# Substitutions in a minibinder against a Ruminococcus DUF2262 domain-containing protein

Target sequence: MGDIVLKRQDSDEWAFVFETKLWGRSLKIEILTEDIDVTDSTAAEILPEVERAVGFVNSRKAEIIAALIDDDALDMADDWASSAEEDPDEEDCYIMEDGRKVRTPISEEVFTSMLGIAEASLEFCEDTDKISNIQLYLTCDPDIFAGHAIDVQIDGDGNIEVCGLCG

Starting binder sequence: SELKAIQREVKQELLYHKEVLQNFLKKKRAGKKFTKEQKAFIKESAERAEELNEIIREYLNNEELTDLYEEVKEIYEKLQ

Modelled complex:
């Protein structure tokens, strides 16, 4: 856990950027401000909620993964992995683009080990004291989804919505 | 082989449309209404899947891909 320092950007929409670790990986995270008059005090006004949002994502990985599995992510992972080239020597074994092999069915444990946050952003709308959205784009390593990411959105009340594949 | 590579690409695109349309179906069942832009996107996705089905029928003759297209079509029909 480190101090979050918000930096102002030359964009009216993406007013701030910061770096932090999410699930052990350093990310550059942009902050969208919508219907907010950005002033010199805005960074200080939103910082507590930014810190809360980062803490939520880092402390609730298991809940986010449970939401994915409730949305049939394991079945989806199997469908996508099995769309790749078959290993000529092993049944139910597929060769990813980088040459690594993935066996189906993919267990929750294996899926969890593959999963990471590739991009994230935060959104404030109208109010500086409550985040309106945490946007996560999740990818697997090896890349079983062939360049697509899983779109996950978390509202200011902590409700997790799995929005399917994008990219 | 090139035929197998084309089959994999068609399968992946159909899987993508399946996931996209399934997500919209989940939202419809939760009571959400769609904007005109969202309805156009749903229709475009279904039209692209139909184009892929024509390729399957004319060039690939692949039962697995035909079945996958029928899954996508069924989801689209539930969205109507």
């Amino acid at each position: 856990m480190g101090d979050i320092v918000l930096k102002r950007q030359d964009s009216d929409e993406w007013a701030f950027v910061f770096e932090t670790k999410l699930w052990g990986r350093s990310l550059k995270i942009e902050i969208l401000t919508e219907d907010i008059d950005v002033t010199d005090s805005t960074a200080a006004e939103i910082l507590p909620e930014v810190e809360r949002a980062v803490g939520f994502v880092n402390s609730r990985k298991a809940e986010i993964i449970a939401a994915l599995i409730d949305d049939d992510a394991l079945d989806m992972a199997d469908d996508w992995a099995s769309s790749a080239e078959e290993d000529p020597d092993e049944e139910d074994c597929y060769i990813m683009e980088d040459g690594r092999k993935v066996r189906t069915p993919i267990s929750e444990e294996v899926f969890t080990s593959m999963l990471g946050i590739a991009e994230a952003s935060l959104e404030f709308c109208e109010d500086t004291d409550k985040i309106s959205n945490i946007q996560l784009y999740l990818t697997c390593d090896p890349d079983i989804f062939a360049g697509h990411a899983i779109d996950v959105q978390i509202d200011g009340d902590g409700n997790i919505e799995v929005c399917g594949l994008c990219g | 082989s090139e035929l197998k590579a084309i089959q994999r690409e068609v399968k992946q695109e159909l899987l993508y449309h399946k996931e996209v349309l399934q997500n919209f179906l989940k939202k419809k069942r939760a009571g959400k209404k769609f904007t005109k832009e969202q309805k156009a996107f749903i229709k475009e996705s279904a039209e692209r899947a139909e184009e892929l089905n024509e390729i399957i029928r004319e060039y690939l003759n692949n039962e697995e891909l035909t079945d996958l297209y029928e899954e996508v079509k069924e989801i689209y029909e539930k969205l109507q």

All structures and effects described here are computational predictions of the binding interface, not measurements.

## p.Tyr16Phe

Relative to the starting design, the initial baseline, p.Tyr16Phe has no appreciable predicted effect on binding. On the binder's first helix, either ring rests against target Trp80, His148, Leu165 and Cys166, which suggests that the hydroxyl is dispensable. Binder Arg8 loses contact with target Ser83, and the substitution is not retained.

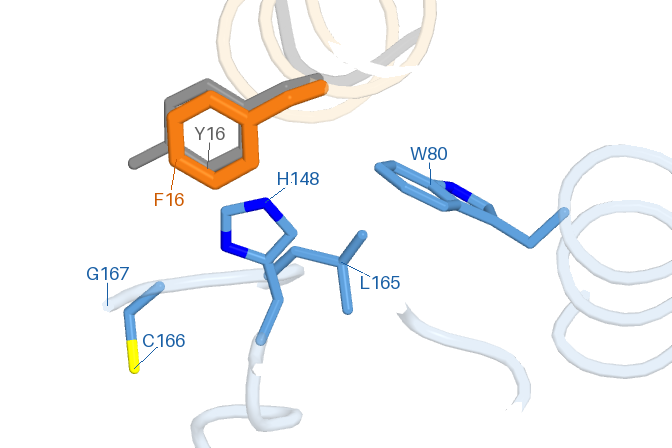
Binder p.Tyr16Phe, with the old side chain gray and the new one orange, beside target Trp80, His148, Leu165 and Cys166 in blue. These views use one predicted model apiece and draw its polar contacts as dashes; only those that persist from model to model count as bonds in the text.

## p.Asn23Gly

The p.Asn23Gly mutant is computed to be neutral for binding. Binder Asn23, on the first helix, lies against target Cys163 and hydrogen-bonds to its backbone, whereas glycine only grazes it. That bond apparently contributes little, and the baseline stands.

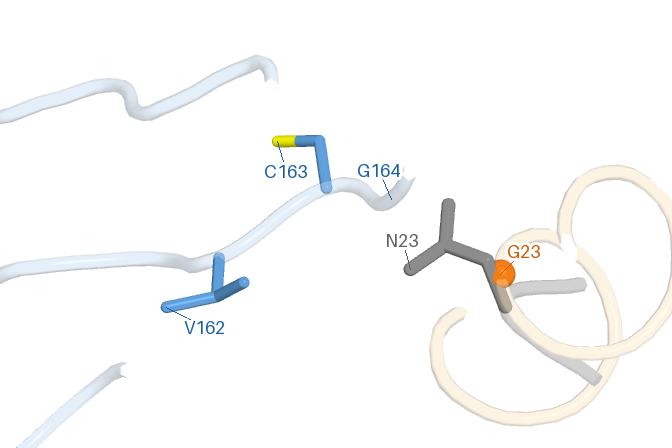
Binder p.Asn23Gly beside target Val162, Cys163 and Gly164.

## p.Arg8Ala + p.Tyr16Asn

If the binder undergoes p.Arg8Ala + p.Tyr16Asn, the complex is expected to form far less readily. In the baseline, binder Arg8 extends from the first helix over target Ser83, Ala84 and Glu85, while Tyr16 covers the patch around target Trp80. The mutant cannot be placed reliably on the target. Shortening both side chains plausibly removes packing, but their effects cannot be separated, and neither substitution is kept.

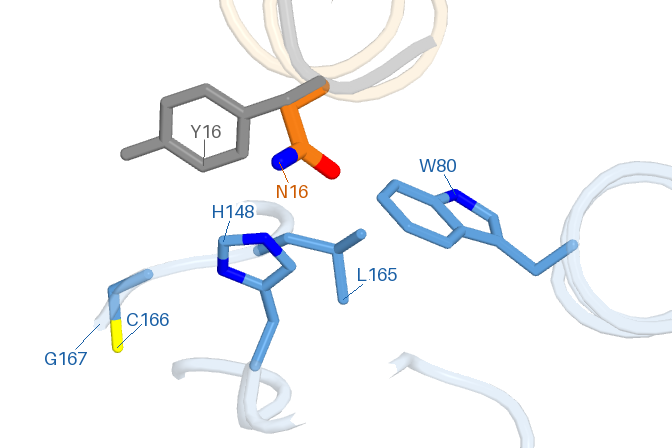
Binder p.Tyr16Asn, superimposed on the baseline pose, near target Trp80, His148 and Leu165.

## p.Lys26His

The substitution p.Lys26His is predicted to be unfavorable for binding. Binder Lys26, late in the first helix, forms a salt bridge with target Asp71. Histidine, shorter and mostly uncharged, finds no lasting partner, and the bridge from binder Lys18 to target Asp79 also disappears. Lost charge pairing probably explains the decline, and lysine stays.

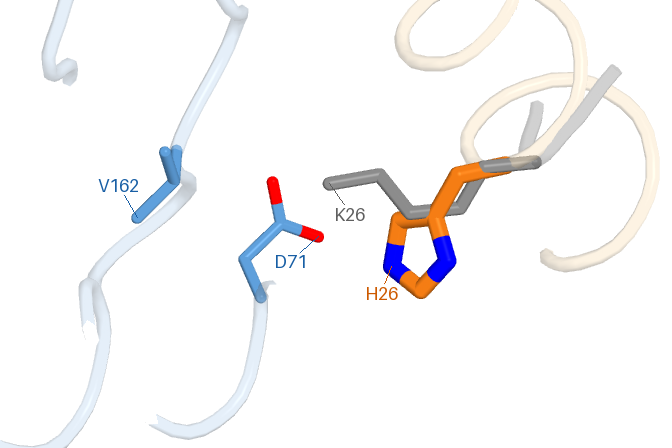
Binder p.Lys26His beside target Asp71 and Val162.

## p.Lys11Glu + p.Leu15Phe

The pair p.Lys11Glu + p.Leu15Phe is modelled as strongly destabilizing for binding. On the baseline's first helix, Lys11 meets target Ser83, and Leu15 meets target Asp79 and Trp80. The mutant yields no trustworthy binding geometry and is discarded. Glutamate may be repelled by this acidic target, and phenylalanine may be too bulky, but neither can be blamed individually.

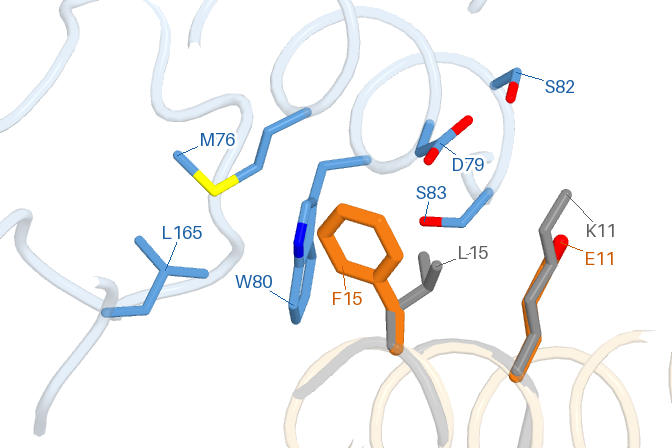
Binder p.Lys11Glu + p.Leu15Phe, superimposed on the baseline pose, near target Asp79, Trp80 and Ser83.

## p.Lys11Ser

With p.Lys11Ser, the complex is predicted to form much less readily. Binder Lys11 leans on target Ser83, which the short serine hardly reaches. Reduced packing may contribute, although so small a contact change does not fully explain so large a penalty. The baseline keeps lysine.

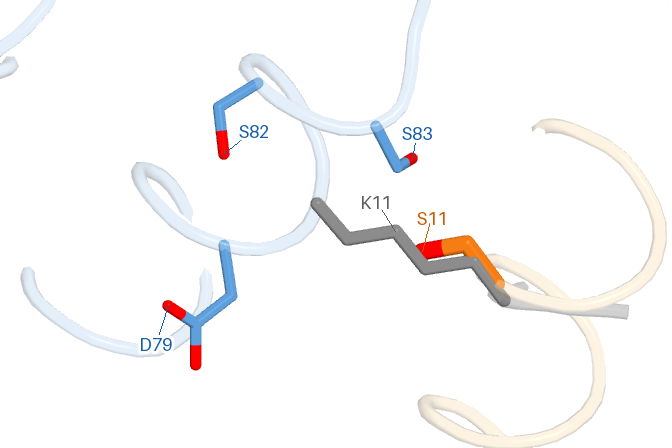
Binder p.Lys11Ser beside target Asp79, Ser82 and Ser83.

## p.Tyr16Val

The computed effect of p.Tyr16Val is highly unfavorable. Valine still touches target Trp80 but gives up His148, Leu165 and Cys166. Since phenylalanine is tolerated here, the position seems to need the reach of a large ring as well as hydrophobicity. Tyrosine remains.

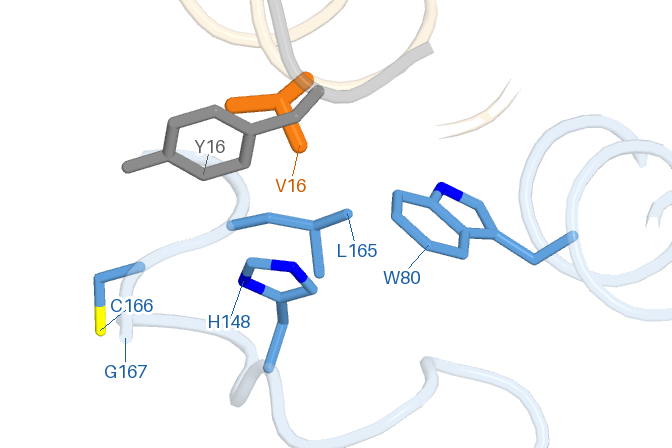
Binder p.Tyr16Val beside target Trp80, His148, Leu165 and Cys166.

## p.Gln12Met

The p.Gln12Met mutant is predicted to destabilize binding. Binder Gln12, on the first helix, lies against target Trp80 and hydrogen-bonds to target Ser83. Methionine preserves only the packing, which suggests that the polar interaction matters. It is not carried forward.

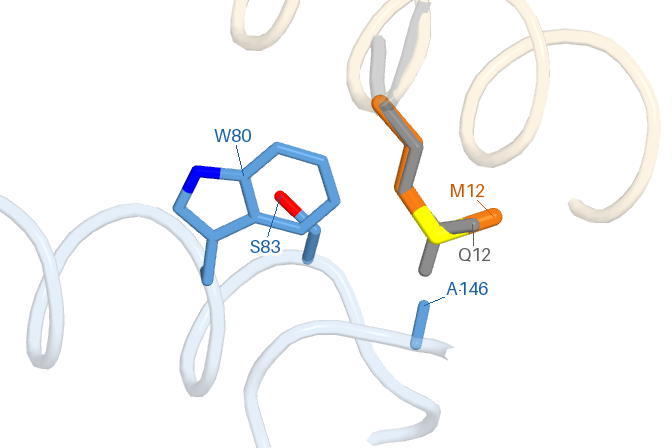
Binder p.Gln12Met beside target Trp80, Ser83 and Ala146.

## p.Leu15Tyr

If the binder carries p.Leu15Tyr, the complex is expected to form far less readily. Leucine fits against target Asp79 and Trp80, whereas the mutant's placement is too uncertain to assign contacts. A large ring may crowd this site, a reading consistent with the double mutant containing Phe15. Leucine is retained.

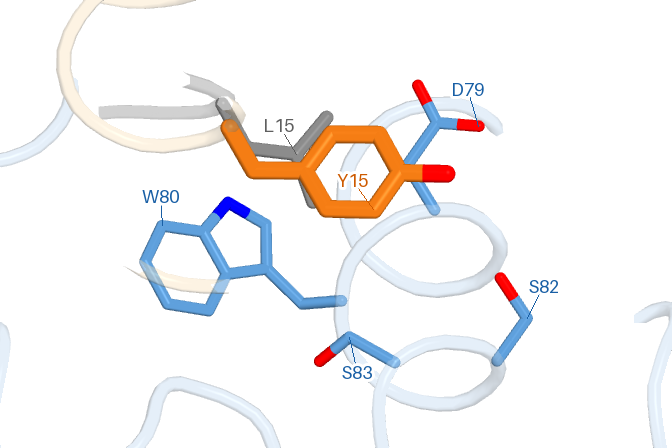
Binder p.Leu15Tyr, superimposed on the baseline pose, near target Asp79 and Trp80.

## p.Lys11Asn

The substitution p.Lys11Asn has essentially no predicted effect. Asparagine maintains the contact with target Ser83 that serine largely loses, so reaching this residue may matter more than carrying a positive charge. The baseline is unchanged.

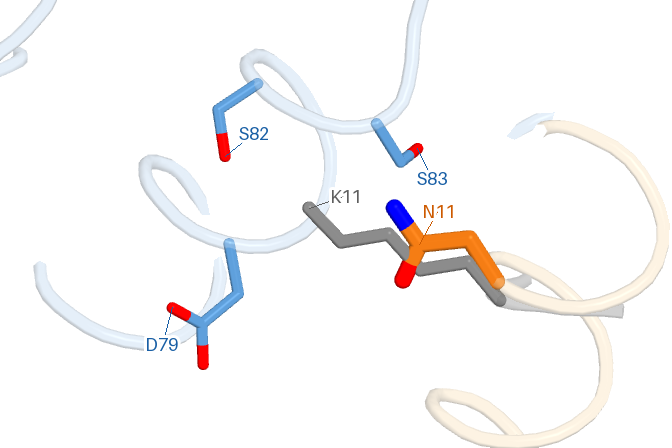
Binder p.Lys11Asn beside target Asp79, Ser82 and Ser83.

## p.Gln12Arg

The substitution p.Gln12Arg is computed to stabilize binding, and this mutant becomes the baseline. Arginine preserves glutamine's packing against target Trp80 and its hydrogen bond to Ser83, while also reaching target Ala146. Binder Lys11 gains a hydrogen bond to target Ser82. The benefit plausibly comes from a longer side chain that, unlike methionine, still ends in hydrogen-bond donors.

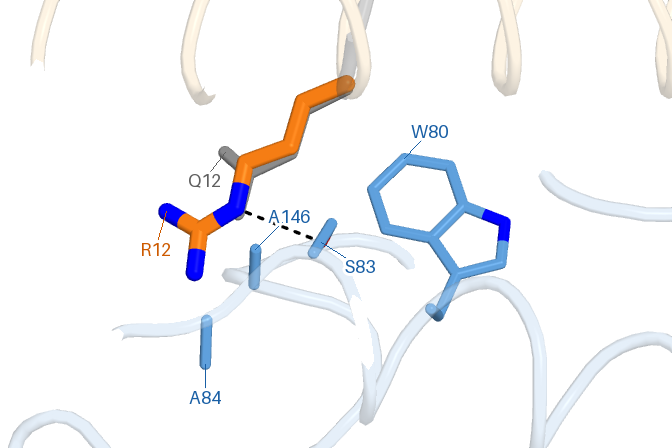
Binder p.Gln12Arg beside target Trp80, Ser83 and Ala146.

## p.Tyr16His

When the new baseline undergoes p.Tyr16His, the complex is predicted to form less readily. Histidine merely brushes target Trp80 and lacks tyrosine's other contacts. Binder Arg12 exchanges its packing against target Trp80 and Ala146 for Ser83, which binder Arg8 no longer touches. A smaller, more polar ring appears unable to fill this patch, so tyrosine stays.

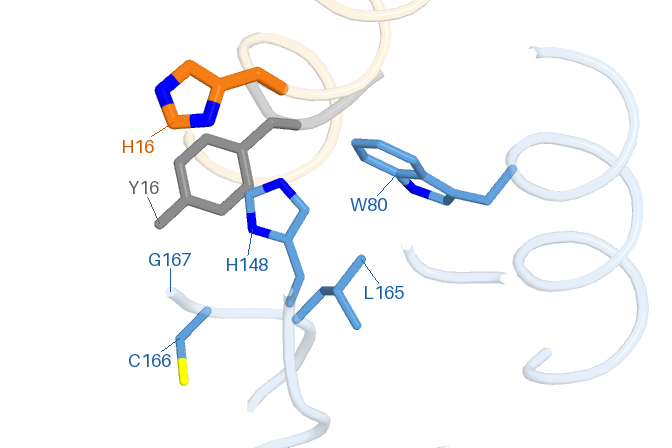
Binder p.Tyr16His beside target Trp80, His148, Leu165 and Cys166.

## p.Glu19Phe

The modelled effect of p.Glu19Phe is unfavorable. Binder Glu19, on the first helix, touches target Met76 and Leu165, and phenylalanine adds Asp79 and Trp80. However, binder Tyr16 parts from target Leu165, and hydrogen bonds are lost from binder Lys11 to target Ser82 and from binder Lys26 to the backbone of target Val162. The ring may gain its contacts by displacing others, and it is not kept.

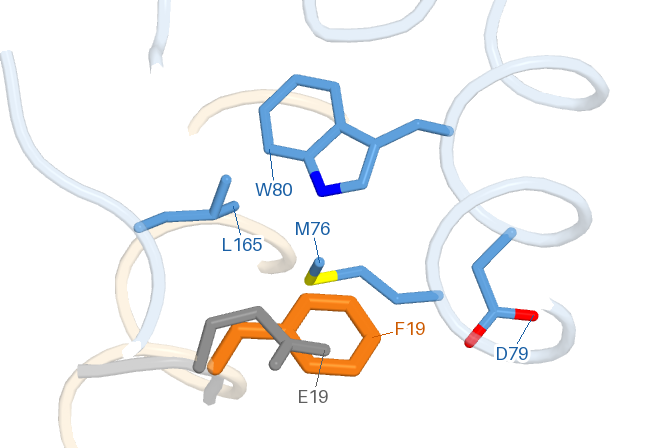
Binder p.Glu19Phe beside target Met76, Asp79, Trp80 and Leu165.

## p.Lys18Arg

The p.Lys18Arg mutant is predicted to be neutral for binding. Both side chains form a salt bridge from the first helix to target Asp79, suggesting that either positive group suffices. Binder Lys11 loses its hydrogen bond to target Ser82 without evident net cost. The baseline stands.

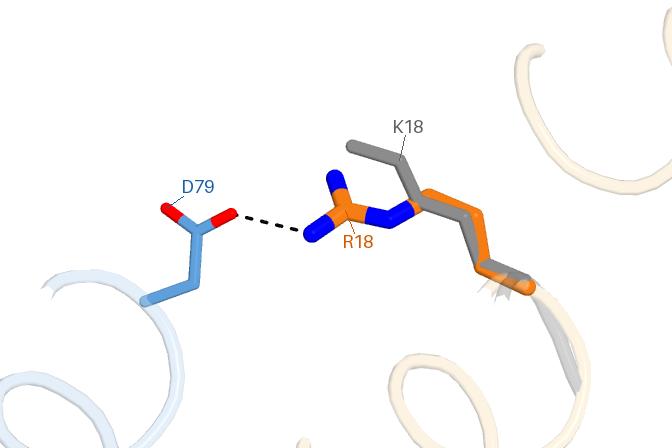
Binder p.Lys18Arg beside target Asp79.

## p.Gln22Arg + p.Arg48Ile

If the binder undergoes p.Gln22Arg + p.Arg48Ile, the complex is expected to form more readily, and both substitutions are retained. Binder Gln22, on the first helix, has no persistent target partner, whereas arginine forms a salt bridge with target Asp71 and hydrogen-bonds to its backbone. Binder position 48, on the second helix, makes no consistent target contact before or after. The new charge pair is a plausible explanation, but neither substitution is tested alone.

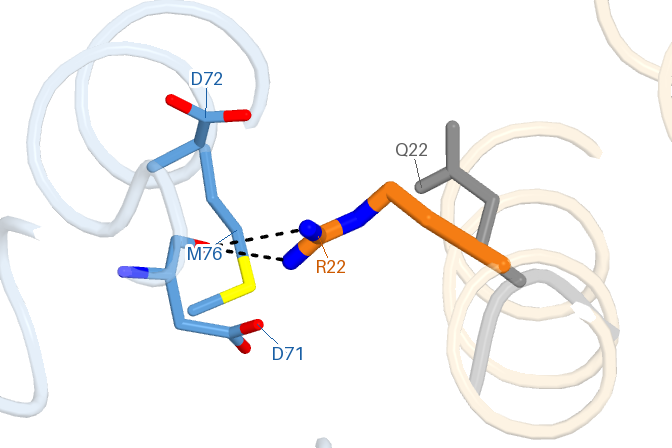
Binder p.Gln22Arg beside target Asp71, Asp72 and Met76.

## p.Gln12Arg + p.Gln22Arg + p.Arg48Ile

The best design overall combines these substitutions. Its interface is modelled with confidence, and its predicted binding is far better than that of the starting design.

Final binder sequence: SELKAIQREVKRELLYHKEVLRNFLKKKRAGKKFTKEQKAFIKESAEIAEELNEIIREYLNNEELTDLYEEVKEIYEKLQ

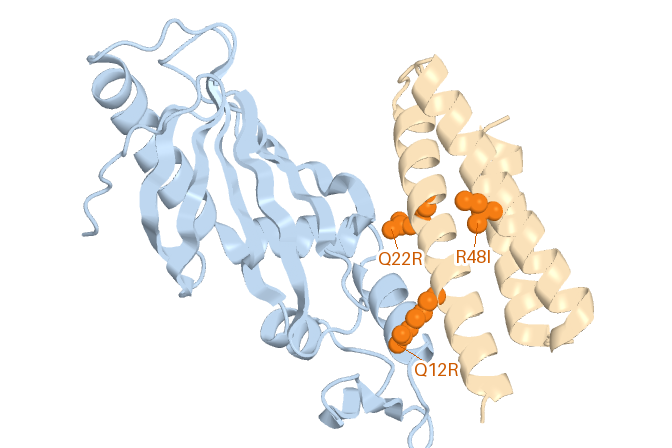
The final complex, with the target pale blue, the binder pale orange and the side chains of p.Gln12Arg + p.Gln22Arg + p.Arg48Ile as orange spheres.

The predictions favor a helix that surrounds target Trp80 with binder positions 12, 15 and 16. Position 12 does best with arginine, which combines long reach with a hydrogen bond to target Ser83. Position 15 favors leucine, and position 16 tyrosine or phenylalanine. Binder position 11 appears to need enough length to meet target Ser83, as lysine and asparagine do.

Around this core, the predictions favor positive side chains facing the target's aspartates: lysine or arginine at binder position 18 for Asp79, and Lys26, probably with Arg22, for Asp71. They disfavor serine at 11, methionine at 12, tyrosine and possibly other rings at 15, smaller residues at 16, and histidine at 26. They also disfavor phenylalanine at 19, where added local packing comes with lost contacts elsewhere along the helix.